# A nanobody against a DUF3887 protein

## The starting interface

The target is a DUF3887 domain-containing protein from Cytophagales.

Target sequence: MKTILFSGILWLLAATCFGQSSDMELTNKLKEKIALACKLTDKDQIQRMQELHQTLFKKIDKTLEGPASYELVFQKPDSTLSKDLFEFIQFERLCCPWLRFQLTFSPGDGPVLLRMGDSVETKEMVYLVMELDKLPNKH

Starting nanobody: QVQLVESGGGLVQAGDSLRLSCAASGRTSFGIVSGWFRQAPGKERERVASIFAVTGSTDYADSVKGRFTISRDNAKRTLYLQMNTLKPEDTAVYYCAAFDARRGTYWGQGTQVTVSS

In silico complex, binder last:
């Protein structure tokens, strides 16, 4: 259960045993910097974040790539989506304080949009730590 | 392909300063994290310095702290290593490296730095 993670903290928990090779040292330093910044350390909160990840991941209809951000589209929001997204954002901000979130609610039962990132650098971080290569990615 | 090209190496005397540059060519960026590594003859390649793109946070090997400074200029697409108070122990081939989520880690070809006593 370590391969498909949708969170900065869950990405850190999916650590592999890397050797001391030069190829891995930059990745290891990146993980170290993210871990030092992450304030989500309570075991029950981490478990809740794992449950949210699995619930939200199934509800994503598509991912839109912008020049500085990624946007998740929840085309048919159910009655629990807004609460779960808000809780997800609260936890993720504890681990990834450098990340901008924008949540958009369309009128009525229209789509809900979650935008993450606000620069080329934060967009690339979102791709990595949210494991967006493992989500539906066509327009 | 990805190309990182180091320059600025050479022969200097102990106590001198030298600035290394690493240029990213083509569609190449310095990714999420980038850094400088070095390899002396008969030794394994070691990390010298790294810089995290999102916050600018830096990290240095103990042997170079206070003497070396890594910096990144996104407009010029260049990574720098300012090396002050050079010692003969700093003699090595210096490599620029970067990591991004899509390509993984990628390397330059290296530039020689030789510090004579």
């Amino acid at each position: 259960m370590k391969t498909i993670l949708f969170s900065g903290i869950l990405w850190l928990l999916a650590a592999t045993c890397f050797g001391q090779s030069s190829d891995m040292e930059l990745t290891n330093k990146l993980k170290e910097k993210i871990a030092l910044a992450c304030k989500l350390t309570d075991k029950d909160q981490i478990q809740r974040m794992q449950e949210l990840h699995q619930t939200l991941f199934k509800k994503i209809d598509k991912t839109l790539e912008g020049p500085a951000s990624y946007e998740l589209v929840f085309q048919k929001p159910d009655s629990t989506l807004s609460k779960d997204l808000f809780e997800f954002i609260q936890f993720e901000r504890l681990c990834c304080p450098w990340l901008r979130f924008q949540l958009t609610f369309s009128p009525g039962d229209g789509p809900v949009l979650l935008r993450m990132g606000d620069s080329v650098e934060t967009k690339e971080m979102v791709y990595l730590v949210m494991e967006l290569d493992k989500l539906p990615n066509k327009h | 392909q990805v190309q990182l090209v180091e320059s600025g190496g050479g022969l200097v005397q102990a106590g001198d300063s030298l600035r290394l540059s690493c240029a990213a060519s083509g569609r190449t960026s310095f990714g999420i994290v980038s850094g400088w590594f070095r390899q002396a003859p008969g030794k394994e390649r070691e990390r010298v310095a790294s810089i995290f793109a999102v916050t600018g946070s830096t990290d240095y090997a103990d042997s170079v702290k206070g003497r070396f400074t890594i910096s990144r200029d996104n407009a010029k697409r260049t990574l720098y290593l300012q090396m002050n108070t050079l010692k003969p122990e700093d003699t090595a081939v210096y490599y620029c490296a970067a990591f991004d989520a899509r390509r993984g880690t990628y390397w330059g070809q290296g530039t020689q730095v030789t510090v004579s006593s």

Residues are numbered sequentially along each chain, without an antibody numbering scheme. Every structure and binding outcome here is computed, and none comes from measurement.

The nanobody lies across a mostly helical surface. Its I32, V33, F52 and F99 cover a hydrophobic patch formed by target L26, L30, M125 and L128. Around that patch, CDR2 meets target K29, K33 and E121, CDR3 reaches target E65, E124 and Y127, and framework F37 and W107 rest near target S22.

Each variant is built from the incumbent, the best design so far, and compared with it. Replacements are always in the nanobody.

## The hydrophobic patch and its charged rim

A53 rests against target E121, and F99 against target L26, L30 and L128. What do A53V and F99L do to binding?

Prediction: binding holds steady, and the starting design stays the incumbent. V53 still meets target E121, while L99 retains only target L26. A smaller aliphatic side chain seems tolerable at 99, at least alongside V53.

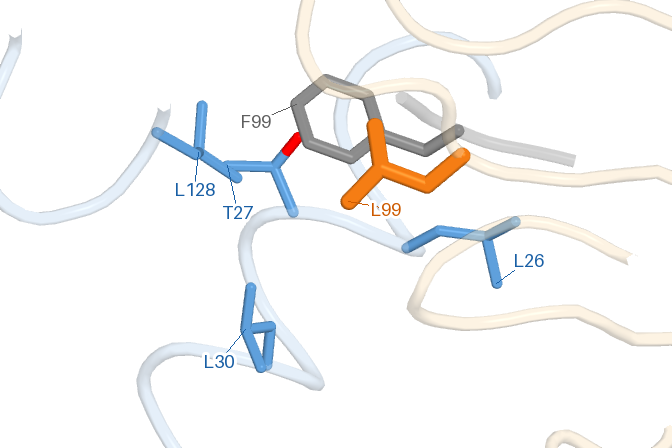
F99L beside target L26, T27, L30 and L128, with the old side chain gray, the new one orange and target residues blue. The close-ups each come from a single predicted structure, whose polar contacts are dashed; the discussion ignores those that don't recur across predictions.

I32 touches target L30, E124, M125 and L128, while D100 sits near the like-charged target E124. Where does I32P with D100R belong: stronger binder, weaker binder or no change?

Prediction: stronger binder, and both replacements carry forward. P32 gives up target L128, but R100 forms a salt bridge with target E124. Turning repulsion into attraction plausibly helps, and proline may steady CDR1, though neither is tested alone.

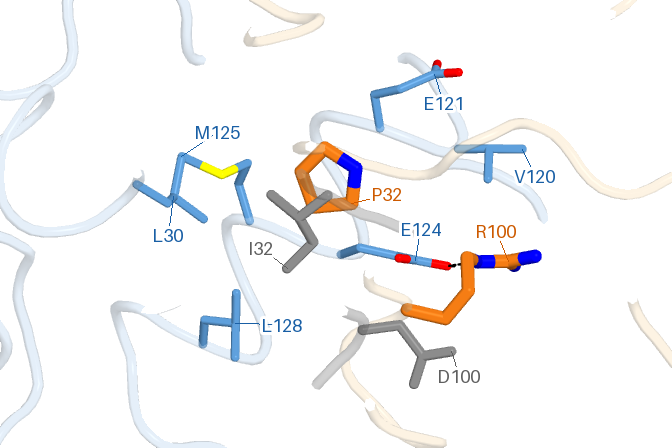
I32P and D100R near target L30, E124, M125 and L128.

S34 grazes target L26, T58 makes a backbone hydrogen bond to target K33, and D59 forms a salt bridge with target K29. Is the S34P, T58V, D59P variant better, worse or a tie?

Prediction: far worse, with no reliable binding pose. Proline cannot keep the salt bridge, and two new prolines may distort the nanobody's strands.

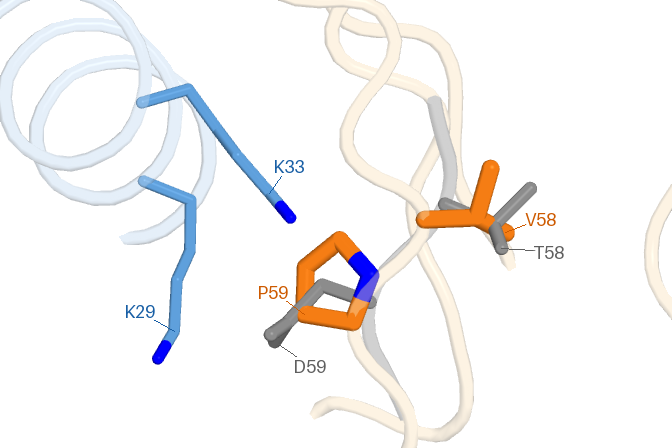
D59P and T58V overlaid on the incumbent's pose, near target K29 and K33.

S34 and A98 each only brush target L26. How does binding respond to S34D and A98V?

Prediction: nothing notable, so the incumbent stays. Both new side chains remain at the fringe of target L26, which may explain the tolerance.

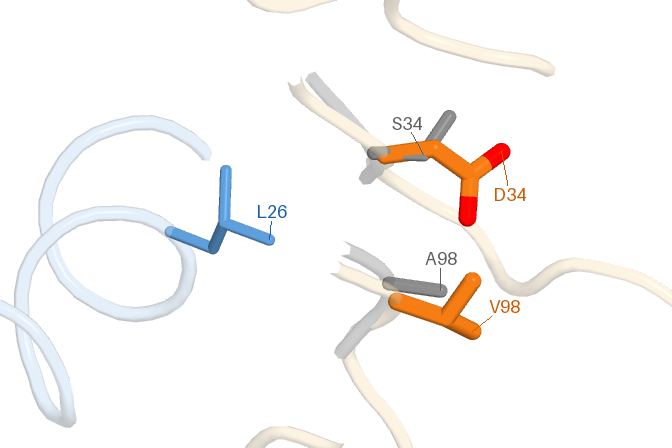
S34D and A98V beside target L26.

V33 lies against target L26 and L30. Does V33I give a stronger binder, a weaker binder or no change?

Prediction: stronger binder, and I33 joins the incumbent. The longer side chain also reaches target K29, and D59 gains a salt bridge to target K33. The extra carbon probably improves packing in this setting.

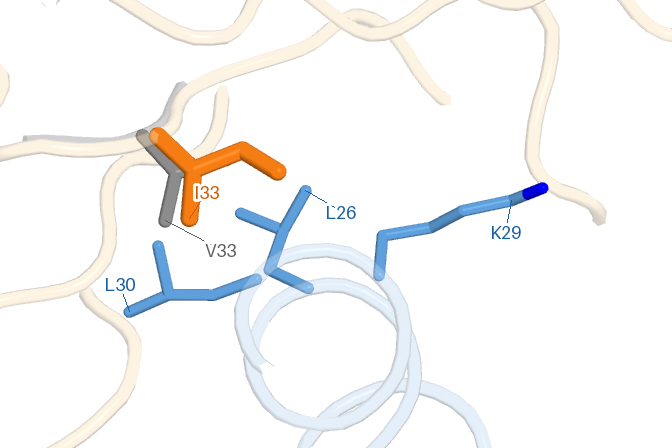
V33I against target L26, K29 and L30.

## CDR3 and its neighbours

A98 skims target L26. A101 touches target E124 and L128, with a backbone hydrogen bond to the glutamate. Which tag fits A98V with A101F: better, worse or tie?

Prediction: far worse. V98 has no lasting target contact. F101 adds target T27 and M125, but P32, I33 and F37 each lose some packing. Since A98V appeared in a tie earlier, the bulky ring is the likelier cause, perhaps wedging the surfaces apart.

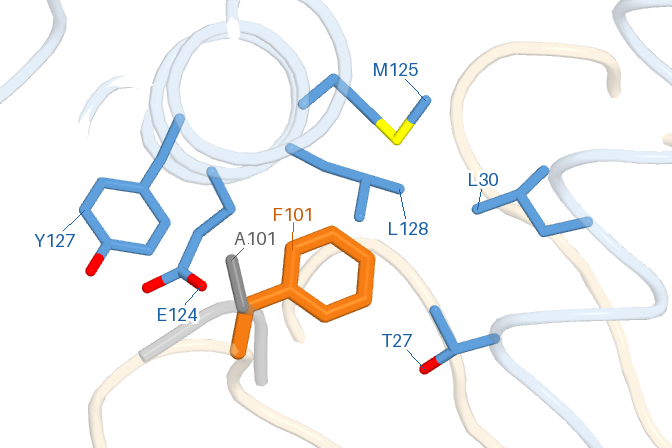
A101F among target T27, L30, E124, M125, Y127 and L128.

D59 forms salt bridges with target K29 and K33. R102 pairs with target E65 and lies against target Y127. What happens to binding with D59F and R102L?

Prediction: it weakens sharply, and the model finds no convincing pose. Neither hydrophobic side chain can form a salt bridge, so anchors on both flanks are presumably lost together.

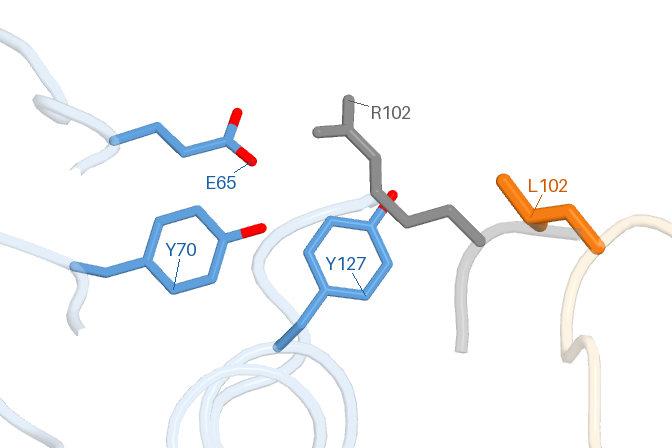
R102L overlaid on the incumbent's pose, near target E65, Y70 and Y127.

F99 now covers target L26, T27, L30 and L128. Which bin takes F99P: stronger, weaker or unchanged?

Prediction: a much weaker binder. P99 only grazes target L26 and T27, and R100 loses its packing against target E124. Proline probably leaves the hydrophobic patch underfilled and may also bend CDR3.

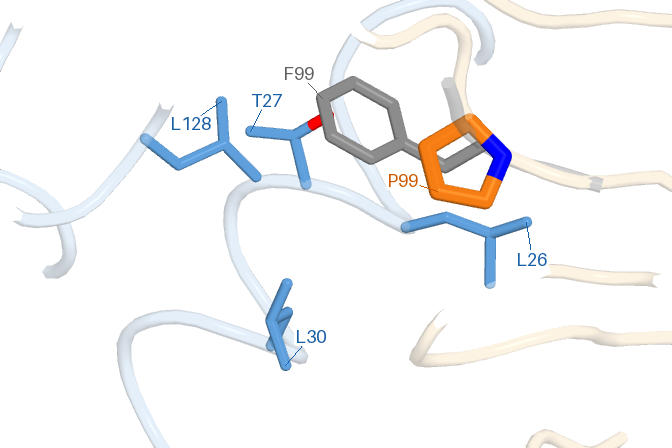
F99P beside target L26, T27, L30 and L128.

S50 lightly touches target L26 and K29, A97 brushes target L26, and T105 hydrogen-bonds to the backbone of target D23. Do S50D, A97Y and T105I come out better, worse or tied?

Prediction: worse. D50 forms a salt bridge with target K29, Y97 meets target L26, and I105 trades the hydrogen bond for contact with target S22 and L26. Meanwhile, I33 and F37 lose packing, suggesting that the newcomers crowd out established contacts.

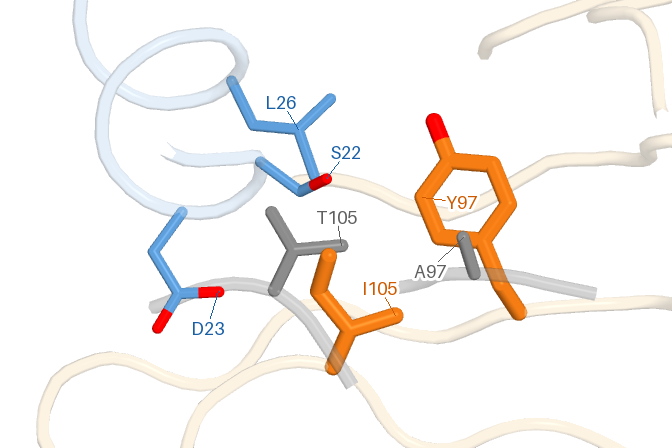
T105I and A97Y near target S22, D23 and L26.

F99 sits on the hydrophobic patch, while R100 and R102 pair with target E124 and E65. What do F99M, R100H and R102W do to binding?

Prediction: they weaken it. M99 keeps target L26, L30 and L128, H100 hydrogen-bonds to target E124, and W102 lies against target E124 and Y127. With much of the packing preserved, the lost salt bridges are the likelier explanation.

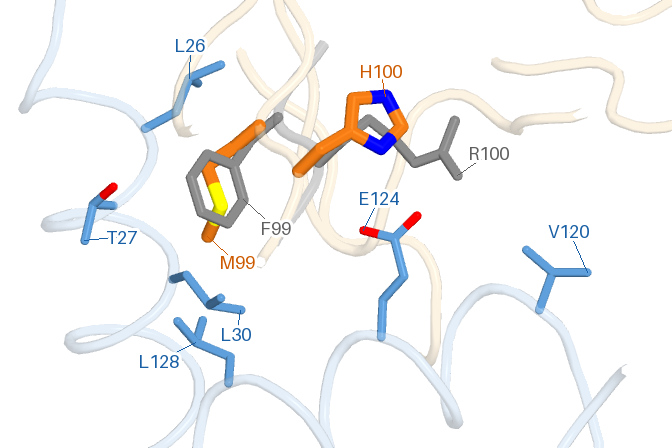
F99M and R100H near target L26, L30, E124 and L128.

## CDR1, CDR2 and the surrounding contacts

P32 touches target L30, E124 and M125, I33 touches target L26, K29 and L30, and S50 skims target L26 and K29. Do P32G, I33V and S50D make a stronger binder, a weaker one or no change?

Prediction: a much weaker binder. G32 hardly reaches the target, and V33 loses target K29. D50 pairs with target K33 while D59 loses that partner. Glycine may leave a gap and loosen CDR1, but the replacements cannot be separated.

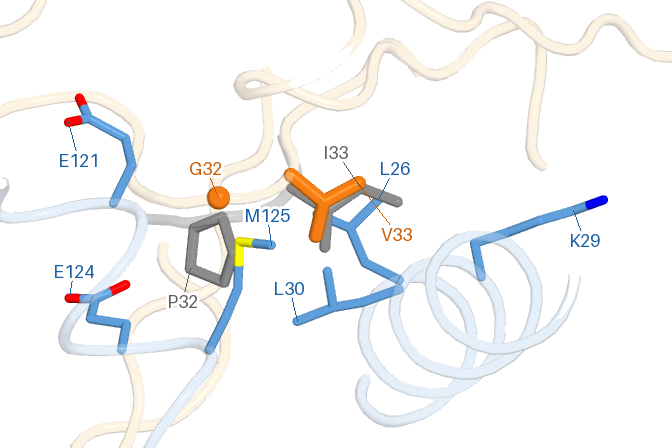
I33V and P32G near target L26, K29, L30, E124 and M125.

I33 rests on target L26, K29 and L30, and R102 contacts target E65 and Y127. Is I33Q with R102F better, worse or a tie?

Prediction: far worse, without a dependable pose. A polar amide probably suits the target's leucines poorly, and phenylalanine cannot supply the charge that pairs with target E65.

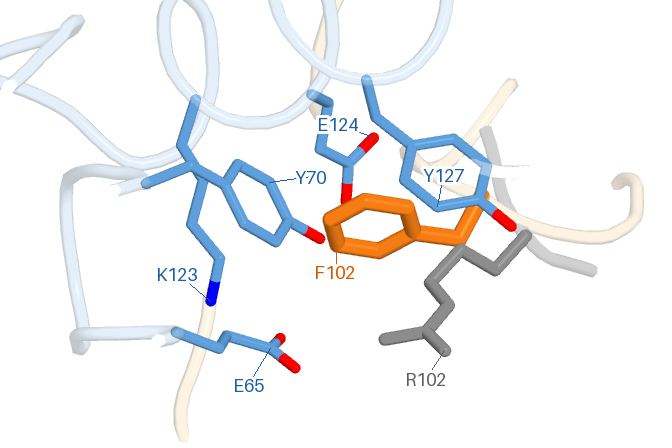
R102F overlaid on the incumbent's pose, near target E65, Y70 and Y127.

G31 grazes target E121 and E124, A97 grazes target L26, and F99 covers the hydrophobic patch. How do G31H, A97Y and F99T affect binding?

Prediction: it weakens greatly. The nanobody shifts, with H31 against target E121, Y97 against target L26 and T99 scarcely reaching that leucine. As with proline, a short side chain at 99 may underfill the patch, though the other replacements could contribute.

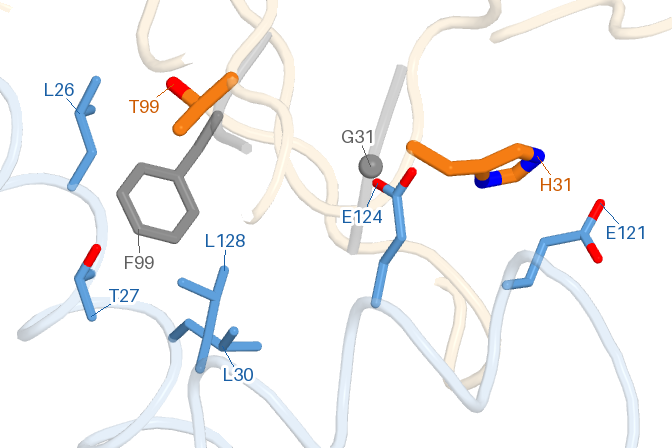
F99T and G31H near target L26, L30, E121, E124 and L128.

T55, in CDR2, makes no lasting contact with the target. Where does T55F fall: stronger binder, weaker binder or no change?

Prediction: stronger binder, and F55 carries forward. Its ring lies against target K33, I34, A37, W98 and M125. Covering this largely hydrophobic surface apparently outweighs the packing lost by neighbouring F52, A53 and V54.

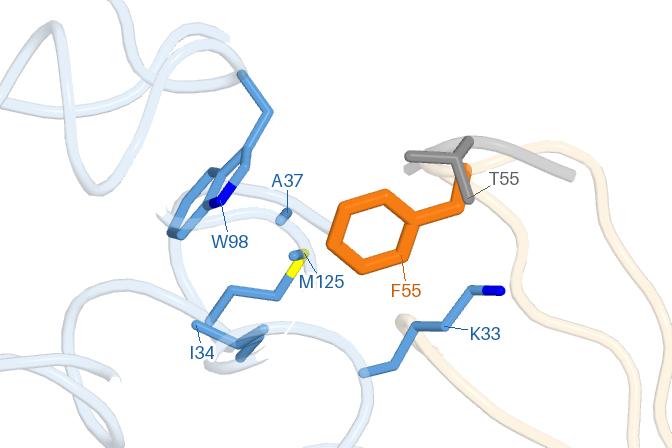
T55F against target K33, I34, A37, W98 and M125.

I33 touches target L26, K29 and L30, while S34 and A53 only brush target L26 and E121, respectively. Which tag suits I33V, S34D and A53P: better, worse or tie?

Prediction: better, and all three are kept. V33 gives up target K29, D34 stays peripheral, P53 has no lasting target contact, and V54 regains target W98. These contacts do not clearly explain the gain, though proline may help shape CDR2.

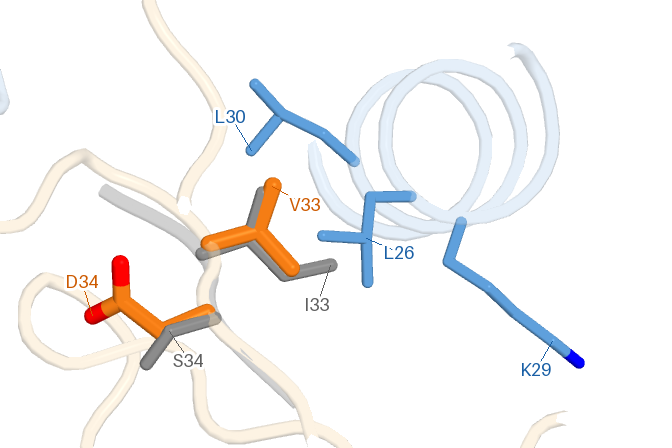
I33V and S34D near target L26, K29 and L30.

## What this target wants

This last incumbent is the best design overall, predicted to bind far better than the start and modelled with a confident interface. It carries I32P, S34D, A53P, T55F and D100R, with position 33 back at valine.

Final nanobody: QVQLVESGGGLVQAGDSLRLSCAASGRTSFGPVDGWFRQAPGKERERVASIFPVFGSTDYADSVKGRFTISRDNAKRTLYLQMNTLKPEDTAVYYCAAFRARRGTYWGQGTQVTVSS

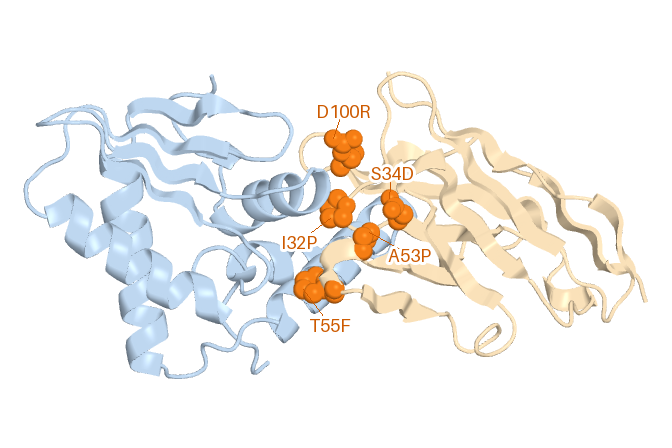
The whole final complex, with the target pale blue, the nanobody pale orange and side chains that differ from the start as orange spheres.

The predictions favor hydrophobic coverage of target L26, L30, M125 and L128: proline at nanobody position 32, valine or isoleucine at 33, and a large nonpolar side chain such as phenylalanine at 99. Nanobody F52 and V54 extend that coverage, and F55, whose benefit is seen in isolation, carries it toward target I34 and A37.

At the rim, they favor complementary charges: nanobody D59 facing target K29, R100 facing target E124 and R102 facing target E65. A small residue at nanobody position 101 and the hydrogen bond from T105 to target D23 also appear worth keeping.

The predictions disfavor proline at nanobody position 99. On the less certain evidence of combined replacements, they also argue against threonine there, glycine at 32, glutamine at 33, aspartate at 50, prolines at 34 and 59, bulky rings at 97 or 101, and trading the rim's salt bridges for hydrophobic side chains.